# Mutating a minibinder against an invasion associated locus B protein

The target is an invasion associated locus B family protein from Hyphomicrobiales.

Target sequence: MRNFMTLIAATSVAMSSATAAYAQNQNPLPKASDVLVRYGDDIEGWTVYANQTRGDCLIVRQDGPSSVQMGVTTNQEVGYLGVFTKVDIGLQNGNQSQIFVSIDGHLYEGVATSLSGELKGGYSGGYILTDDPKFKRDVAKKYTMIVFPETKGAFVVDLKGTYKAMAMGRKCLKQ

Starting binder: MDEEEMNEEEKEVLKLYRATNMELAEVLIFLFSKVGEASEKGDKKRYKLWSRYLKRFLRIYQRTMEFFDEILEELEEERLA

Folding the sequences together gives this model.
Amino acid sequence: MRNFMTLIAATSVAMSSATAAYAQNQNPLPKASDVLVRYGDDIEGWTVYANQTRGDCLIVRQDGPSSVQMGVTTNQEVGYLGVFTKVDIGLQNGNQSQIFVSIDGHLYEGVATSLSGELKGGYSGGYILTDDPKFKRDVAKKYTMIVFPETKGAFVVDLKGTYKAMAMGRKCLKQ
Amino acid sequence: MDEEEMNEEEKEVLKLYRATNMELAEVLIFLFSKVGEASEKGDKKRYKLWSRYLKRFLRIYQRTMEFFDEILEELEEERLA
Repeated sequence: MRNFMTLIAATSVAMSSATAAYAQNQNPLPKASDVLVRYGDDIEGWTVYANQTRGDCLIVRQDGPSSVQMGVTTNQEVGYLGVFTKVDIGLQNGNQSQIFVSIDGHLYEGVATSLSGELKGGYSGGYILTDDPKFKRDVAKKYTMIVFPETKGAFVVDLKGTYKAMAMGRKCLKQ
Repeated sequence: MDEEEMNEEEKEVLKLYRATNMELAEVLIFLFSKVGEASEKGDKKRYKLWSRYLKRFLRIYQRTMEFFDEILEELEEERLA
């Protein structure tokens, strides 16, 4: 970890301690071989997918070189945030890296499992597992997410529509 | 968050809320960048400077968004009363 990351961590609200509990090999992201089918119409730039291979659902937003995914997953207390960019941000595949996410100025840090060497299309990225209820509420209710603010690949995600998209994701899970 | 239910006053506030939020996000990215530059150069004086303002700005950003949240919540309550 660079000094930059360590000092900033002192000012942030840590994502839940569950980051330590689930760091090992629990990749929630769809596999390339999974069959994804759109579920409903796009909602303000968000697409809901049913993963017919695994029987779960996710929401996705892609803006140019940037993409985020979120699962409205089992037990509603554990979710994931997948974050991807075509900008080289120095992630090495298989490593766990501390990353930051800002939502309307509330800084969240988590441990991301990097998949950069495994992603197609020139994407770097990874995923964070979290059960932090404050993070879940902020994603649904707030307006602006910044991903990787600590890197040259920082990108902004418009959270408009996430509440409705997440609701559609829950309907998808019940089908 | 449902714009379909909002009156014109609520819509005006929400428009400012979103515009302000985006500008604050740009300032936050800038501050992170300045801290990163100082770190890469080993410039301890600049690192301490920009880190201090990054920390202070996070609170300013949060308080600004709370201000807009409070206005929108009050306006919604008045509309639904």

All structures and binding outcomes here are computed predictions, not measurements.

## Design 1

Problem: Binder Ala25 touches target Ile146, binder Leu54 touches target Ile8, and binder Phe32 nestles among target Phe4, Ile8, Leu107, Pro149 and Glu150. Is A25L/F32Y/L54E worth pursuing?

Solution: No, predicted binding is far worse than for the starting parent, and no reliable pose emerges. Added bulk, a hydroxyl or a charge may each suit this largely hydrophobic surface poorly.

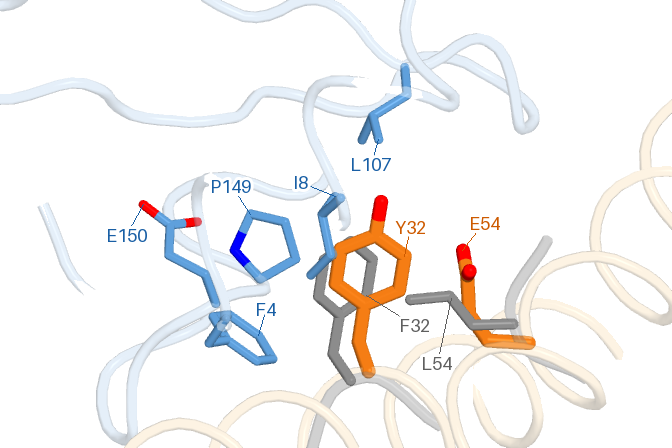
F32Y and L54E are overlaid on the parent's pose, old side chains gray and new orange, with target Phe4, Ile8 and Leu107 in blue. Here and below, any dashes link polar atoms that lie close in one sampled model; only those that persist from model to model count as bonds in the text.

## Design 2

Problem: Consider E3L/Y17Q/M65D. Binder Glu3 forms a salt bridge with target Lys160, while binder Tyr17 and Met65 meet target Tyr143 and Asp104, respectively. Does binding rise, fall or hold?

Solution: Predicted binding falls. Binder Asp65 pairs with target Lys142 but may repel target Asp104. The bridge to target Lys160 disappears, as does binder Asn21's hydrogen bond to target Thr144.

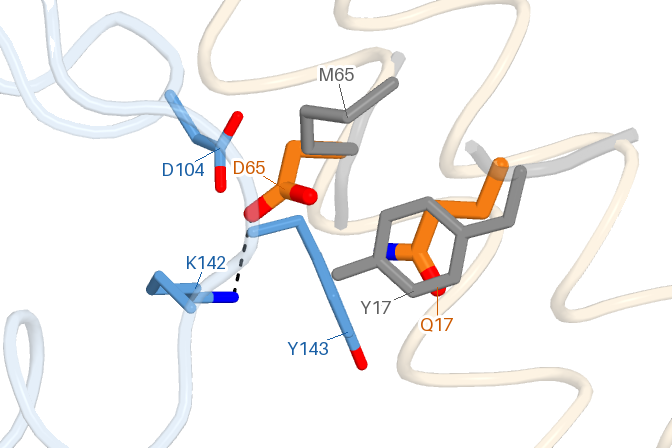
M65D and Y17Q appear with target Asp104, Lys142 and Tyr143.

## Design 3

Problem: Binder Asn21 hydrogen-bonds to target Asp104 and Thr144, binder Glu40 grazes target Arg2 and Lys152, and binder Lys55 touches target Thr11. Is N21K/E40L/K55M better, worse or tied?

Solution: Far worse in the prediction, with no dependable placement. Lysine may be too long to reproduce asparagine's hydrogen bonds.

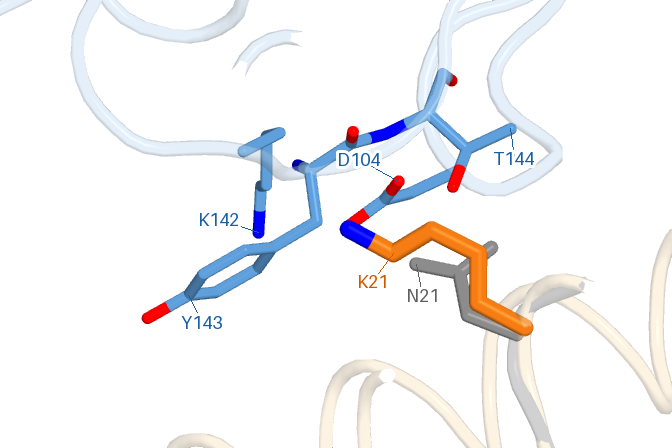
N21K is overlaid on the parent's pose beside target Asp104 and Thr144.

## Design 4

Problem: Binder Leu28 rests against target Ile146, and binder Leu58 against target Gly105. What happens if we introduce L28R/L58Q?

Solution: Modelled binding drops sharply, leaving the pose uncertain. Polar side chains probably substitute badly for leucine in one or both spots.

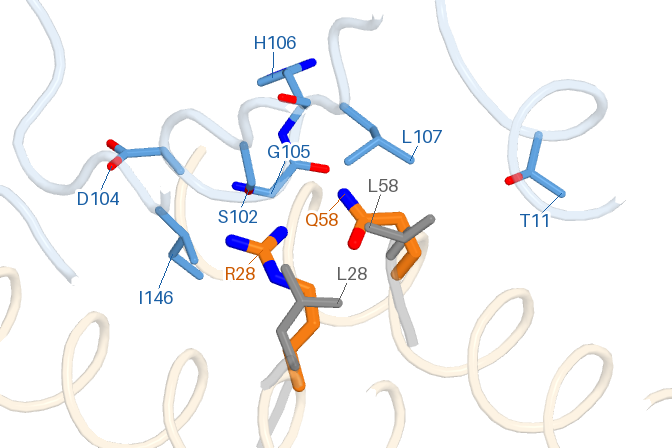
L28R and L58Q are overlaid on the parent's pose near target Gly105, Leu107 and Ile146.

## Design 5

Problem: Binder Glu4 brushes target Lys164, binder Phe32 occupies the patch around target Phe4, and binder Gln62 hydrogen-bonds to target Gly105's backbone. Is E4P/F32M/Q62L worth pursuing?

Solution: No, it is predicted to bind far worse and lacks a convincing pose. Losing the aromatic ring or the hydrogen bond could be responsible.

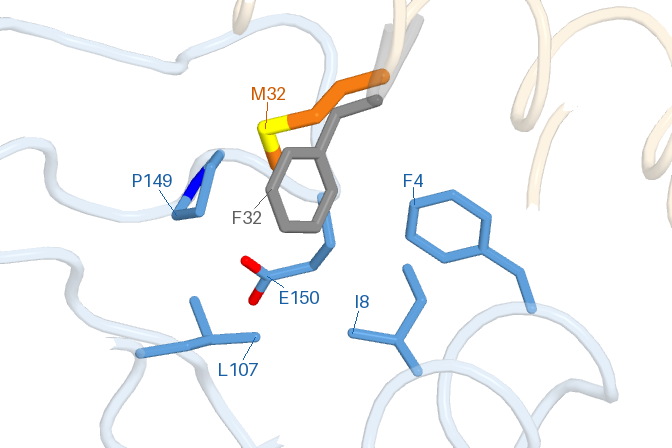
F32M is overlaid on the parent's pose among target Phe4, Ile8, Leu107 and Pro149.

## Design 6

Problem: Consider N21K/A25L. Binder Asn21 bonds to target Asp104 and Thr144; one helical turn along, binder Ala25 meets target Ile146. Does the pair raise, lower or preserve binding?

Solution: It greatly lowers predicted binding, and the contacts cannot be trusted. This helix face may lie too close to the target for larger side chains.

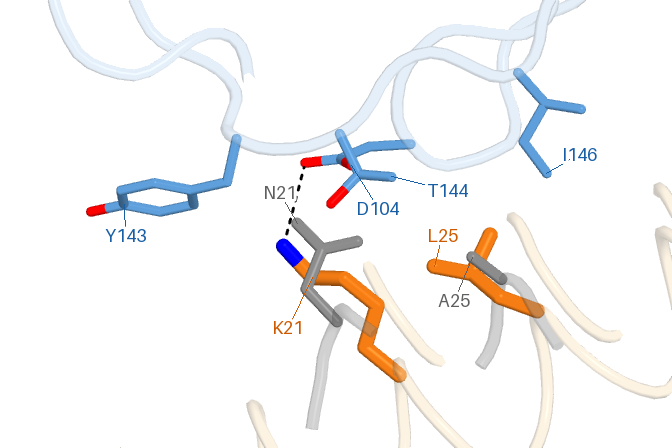
N21K and A25L appear with target Asp104, Thr144 and Ile146.

## Design 7

Problem: Binder Tyr47 and Gln62 hydrogen-bond to the target backbone at Asn3 and Gly105, respectively. Binder Tyr61 covers target Asp104 and Gly105. Which tag fits Y47V/Y61I/Q62F: better, worse or tie?

Solution: Worse by a wide computed margin, with no settled pose. Disturbing the fit around the target's Asp104 loop is a plausible cause.

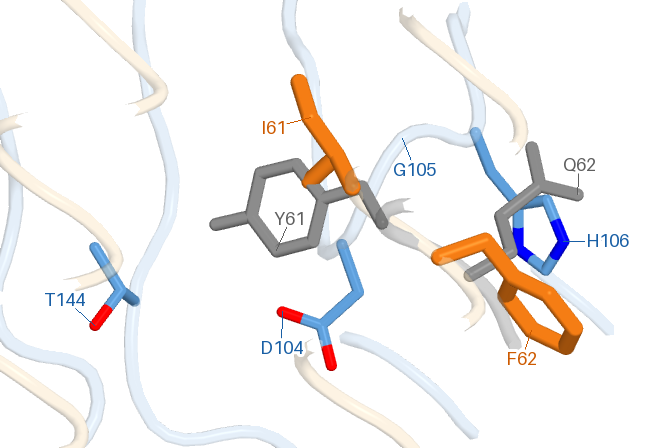
Q62F and Y61I appear with target Asp104, Gly105 and His106.

## Design 8

Problem: Binder Asp2 has no lasting target contact. Binder Tyr47 bonds to target Asn3's backbone and touches target Phe4 and Leu7. What happens with D2N/Y47F?

Solution: Predicted binding increases, and this becomes the parent. Binder Phe47 touches all three residues without the hydrogen bond, suggesting the hydroxyl is dispensable. Binder Asn2 finds no consistent partner, so the contacts leave the gain unexplained.

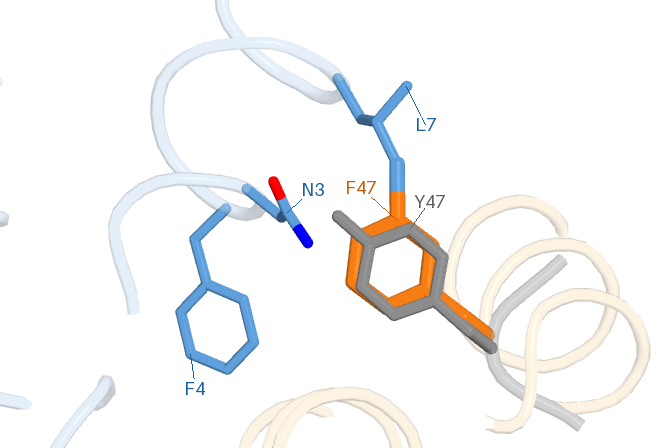
Y47F appears with target Asn3, Phe4 and Leu7.

## Design 9

Problem: Binder Asn21 bonds to target Asp104 and Thr144, and binder Met22 leans on target Val156. Is N21A/M22A worth pursuing?

Solution: No, expected binding is far worse. Binder Ala21 touches target Thr144 without either hydrogen bond, and binder Ala22 no longer reaches target Val156. Either loss could matter.

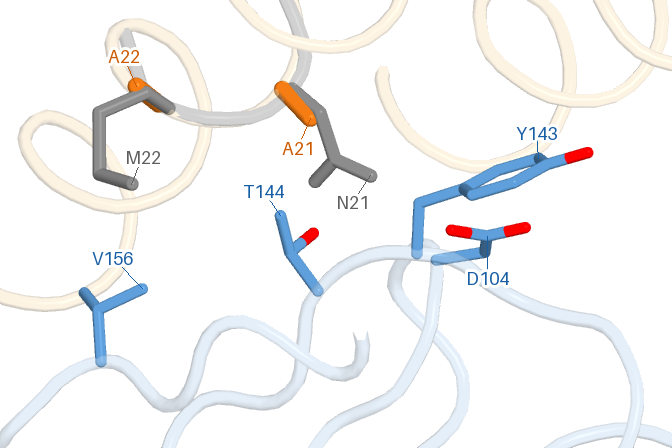
N21A and M22A appear with target Asp104, Thr144 and Val156.

## Design 10

Problem: Consider Y17F/F47Y/L58M. Binder Tyr17 touches target Tyr143, binder Phe47 meets target Asn3, Phe4 and Leu7, and binder Leu58 now contacts target Leu107. Does binding rise, fall or hold?

Solution: Modelled binding rises, giving a new parent. Binder Phe17 keeps its contact, binder Tyr47 hydrogen-bonds to the backbone of target Asn3 and Phe4, and binder Met58 reaches both target Leu107 and Thr11. Methionine's flexible reach may help, though its contribution is not isolated.

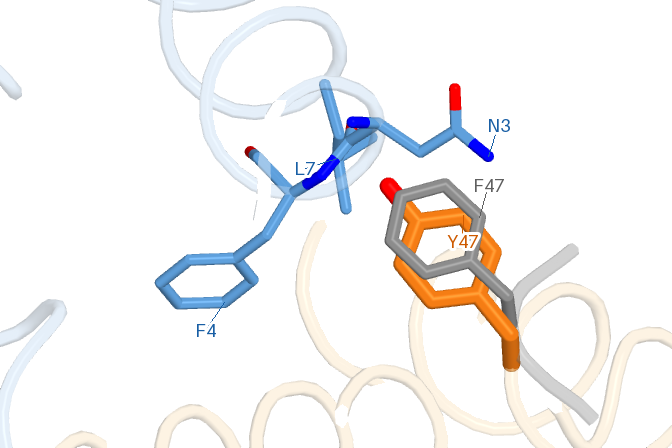
F47Y appears with target Asn3, Phe4 and Leu7.

## Design 11

Problem: Binder Phe17 touches target Tyr143, binder Asn21 bonds to target Asp104 and Thr144, and binder Met58 spans target Thr11 and Leu107. Is F17K/N21S/M58L better, worse or tied?

Solution: Far worse, as predicted binding goes, and without a credible pose. Earlier parents accommodate leucine at 58, so suspicion falls on the lost ring at 17 or the shorter serine at 21.

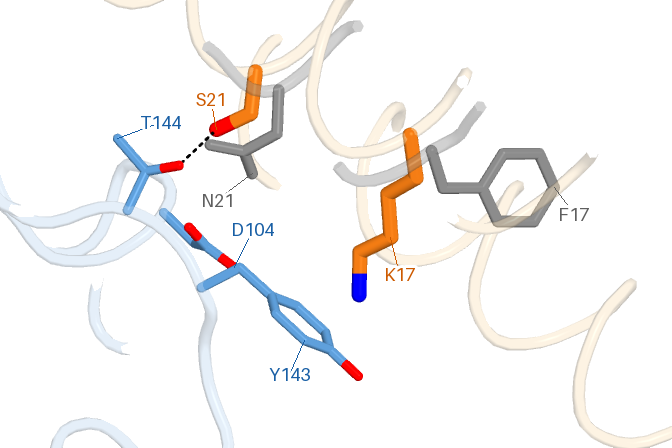
N21S and F17K appear with target Asp104, Tyr143 and Thr144.

## Design 12

Problem: Binder Glu4 forms a salt bridge with target Lys164, binder Tyr47 bonds to target Asn3 and Phe4, and binder Asp69 skims target Lys142. What happens if we introduce E4R/Y47D/D69R?

Solution: Computed binding decreases steeply, and the placement is unreliable. The arginines may repel the target lysines, while aspartate may sit poorly beside hydrophobic target Phe4.

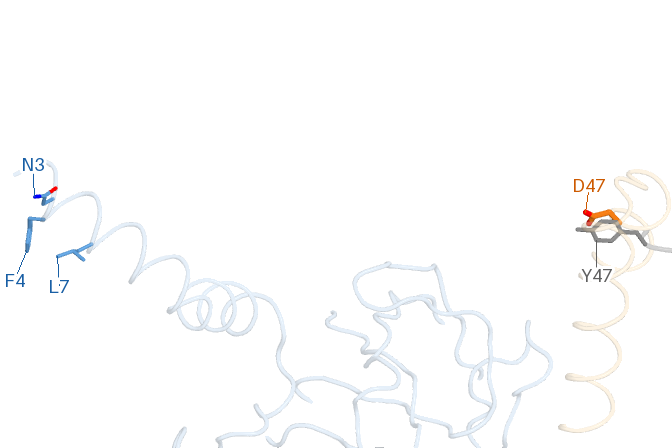
Y47D appears with target Asn3, Phe4 and Leu7.

## Design 13

Problem: Binder Phe17 touches target Tyr143, binder Asn21 bonds to target Asp104 and Thr144, and binder Arg63 has no regular target partner. Is F17Y/N21D/R63K worth pursuing?

Solution: Yes, it is predicted to bind better and becomes the parent. Binder Tyr17 adds a hydrogen bond to target Lys142, binder Asp21 keeps the one to target Thr144, and binder Lys63 stays uninvolved. Elsewhere, binder Arg18 gains a salt bridge with target Asp158, and binder Gln62 a backbone hydrogen bond with target Asp104. These gains may outweigh the like charges of binder Asp21 and Asp69 near target Asp104.

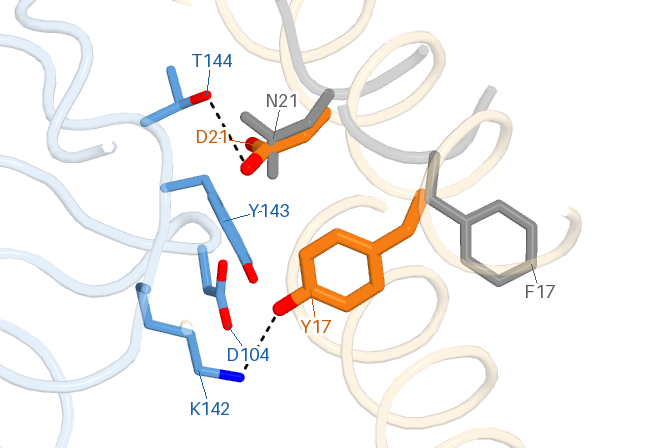
N21D and F17Y appear with target Asp104, Lys142, Tyr143 and Thr144.

## Design 14

Problem: Consider M22K/E40K/M65F. Binder Met22 and Met65 touch target Val156 and Asp104, respectively, and binder Glu40 pairs with target Lys152. Is binding raised, lowered or preserved?

Solution: Predicted binding is much lower. Binder Phe65 still meets target Asp104, but neither new lysine holds a contact. The lost hydrophobic packing and salt bridge are likely costs.

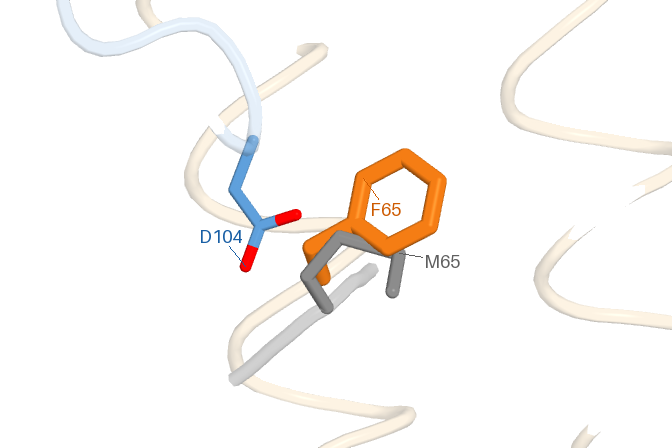
M65F appears with target Asp104.

## Design 15

Problem: Binder Met1 touches target Lys141, Tyr143 and Leu159, and binder Asn2 now meets target Tyr163. Binder Tyr47 only grazes target Asn3, Phe4 and Leu7 in this parent. Is M1Q/N2L/Y47G better, worse or tied?

Solution: Roughly tied in predicted binding, so the parent stays. Binder Gln1 hydrogen-bonds to the backbone of target Lys141 and Lys142, and binder Leu2 still touches target Tyr163. Binder Gly47 drops out of contact, perhaps cheaply because the ring is already peripheral.

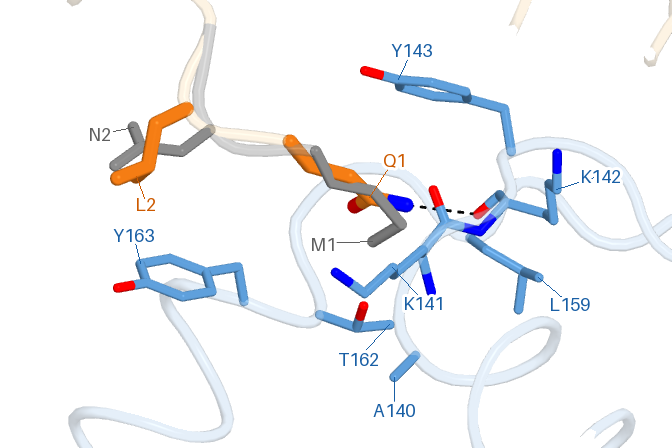
M1Q and N2L appear with target Lys141, Lys142, Tyr143 and Tyr163.

## What the target wants

Design 13 is the best overall. It carries D2N, N21D, L58M and R63K, has a confidently modelled interface, and is predicted to bind far better than the start.

Final binder: MNEEEMNEEEKEVLKLYRATDMELAEVLIFLFSKVGEASEKGDKKRYKLWSRYLKRFMRIYQKTMEFFDEILEELEEERLA

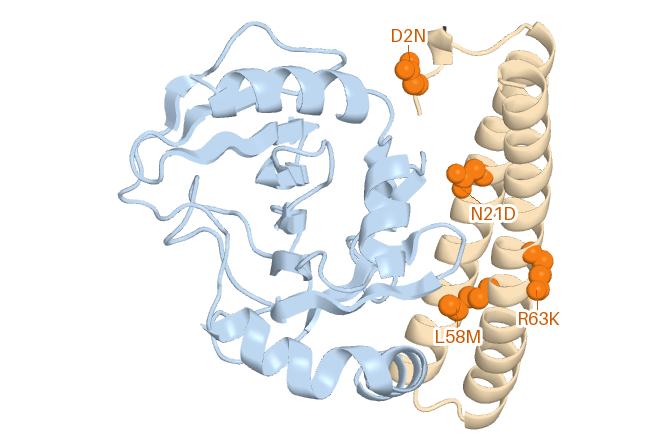
The final complex shows the target in pale blue and the binder in pale orange, with side chains changed from the start as orange spheres.

Every design combines mutations, so preferences at single positions are inferences. The predictions favor a hydrophobic binder face: small Ala25 with Leu28 and Ile29 against target Ile146, Met22 against target Val156, and aromatic Phe32 with flexible Met58 around target Leu107.

Beside that face, they favor an aromatic ring at binder position 17 against target Tyr143, and asparagine or aspartate at 21 to hydrogen-bond with target Thr144. They also favor keeping binder Tyr61, Gln62 and Met65 along the target's Asp104 loop. Binder Glu3, Glu4, Glu40 and Asp69 pair with target Lys160, Lys164, Lys152 and Lys142, respectively, and binder Arg18 with target Asp158.

Binder positions 1, 2 and 47 look tolerant in the final design. The predictions disfavor designs that put charges on the hydrophobic face, reverse the acids facing target lysines, enlarge position 25, or place lysine, alanine or serine at 21.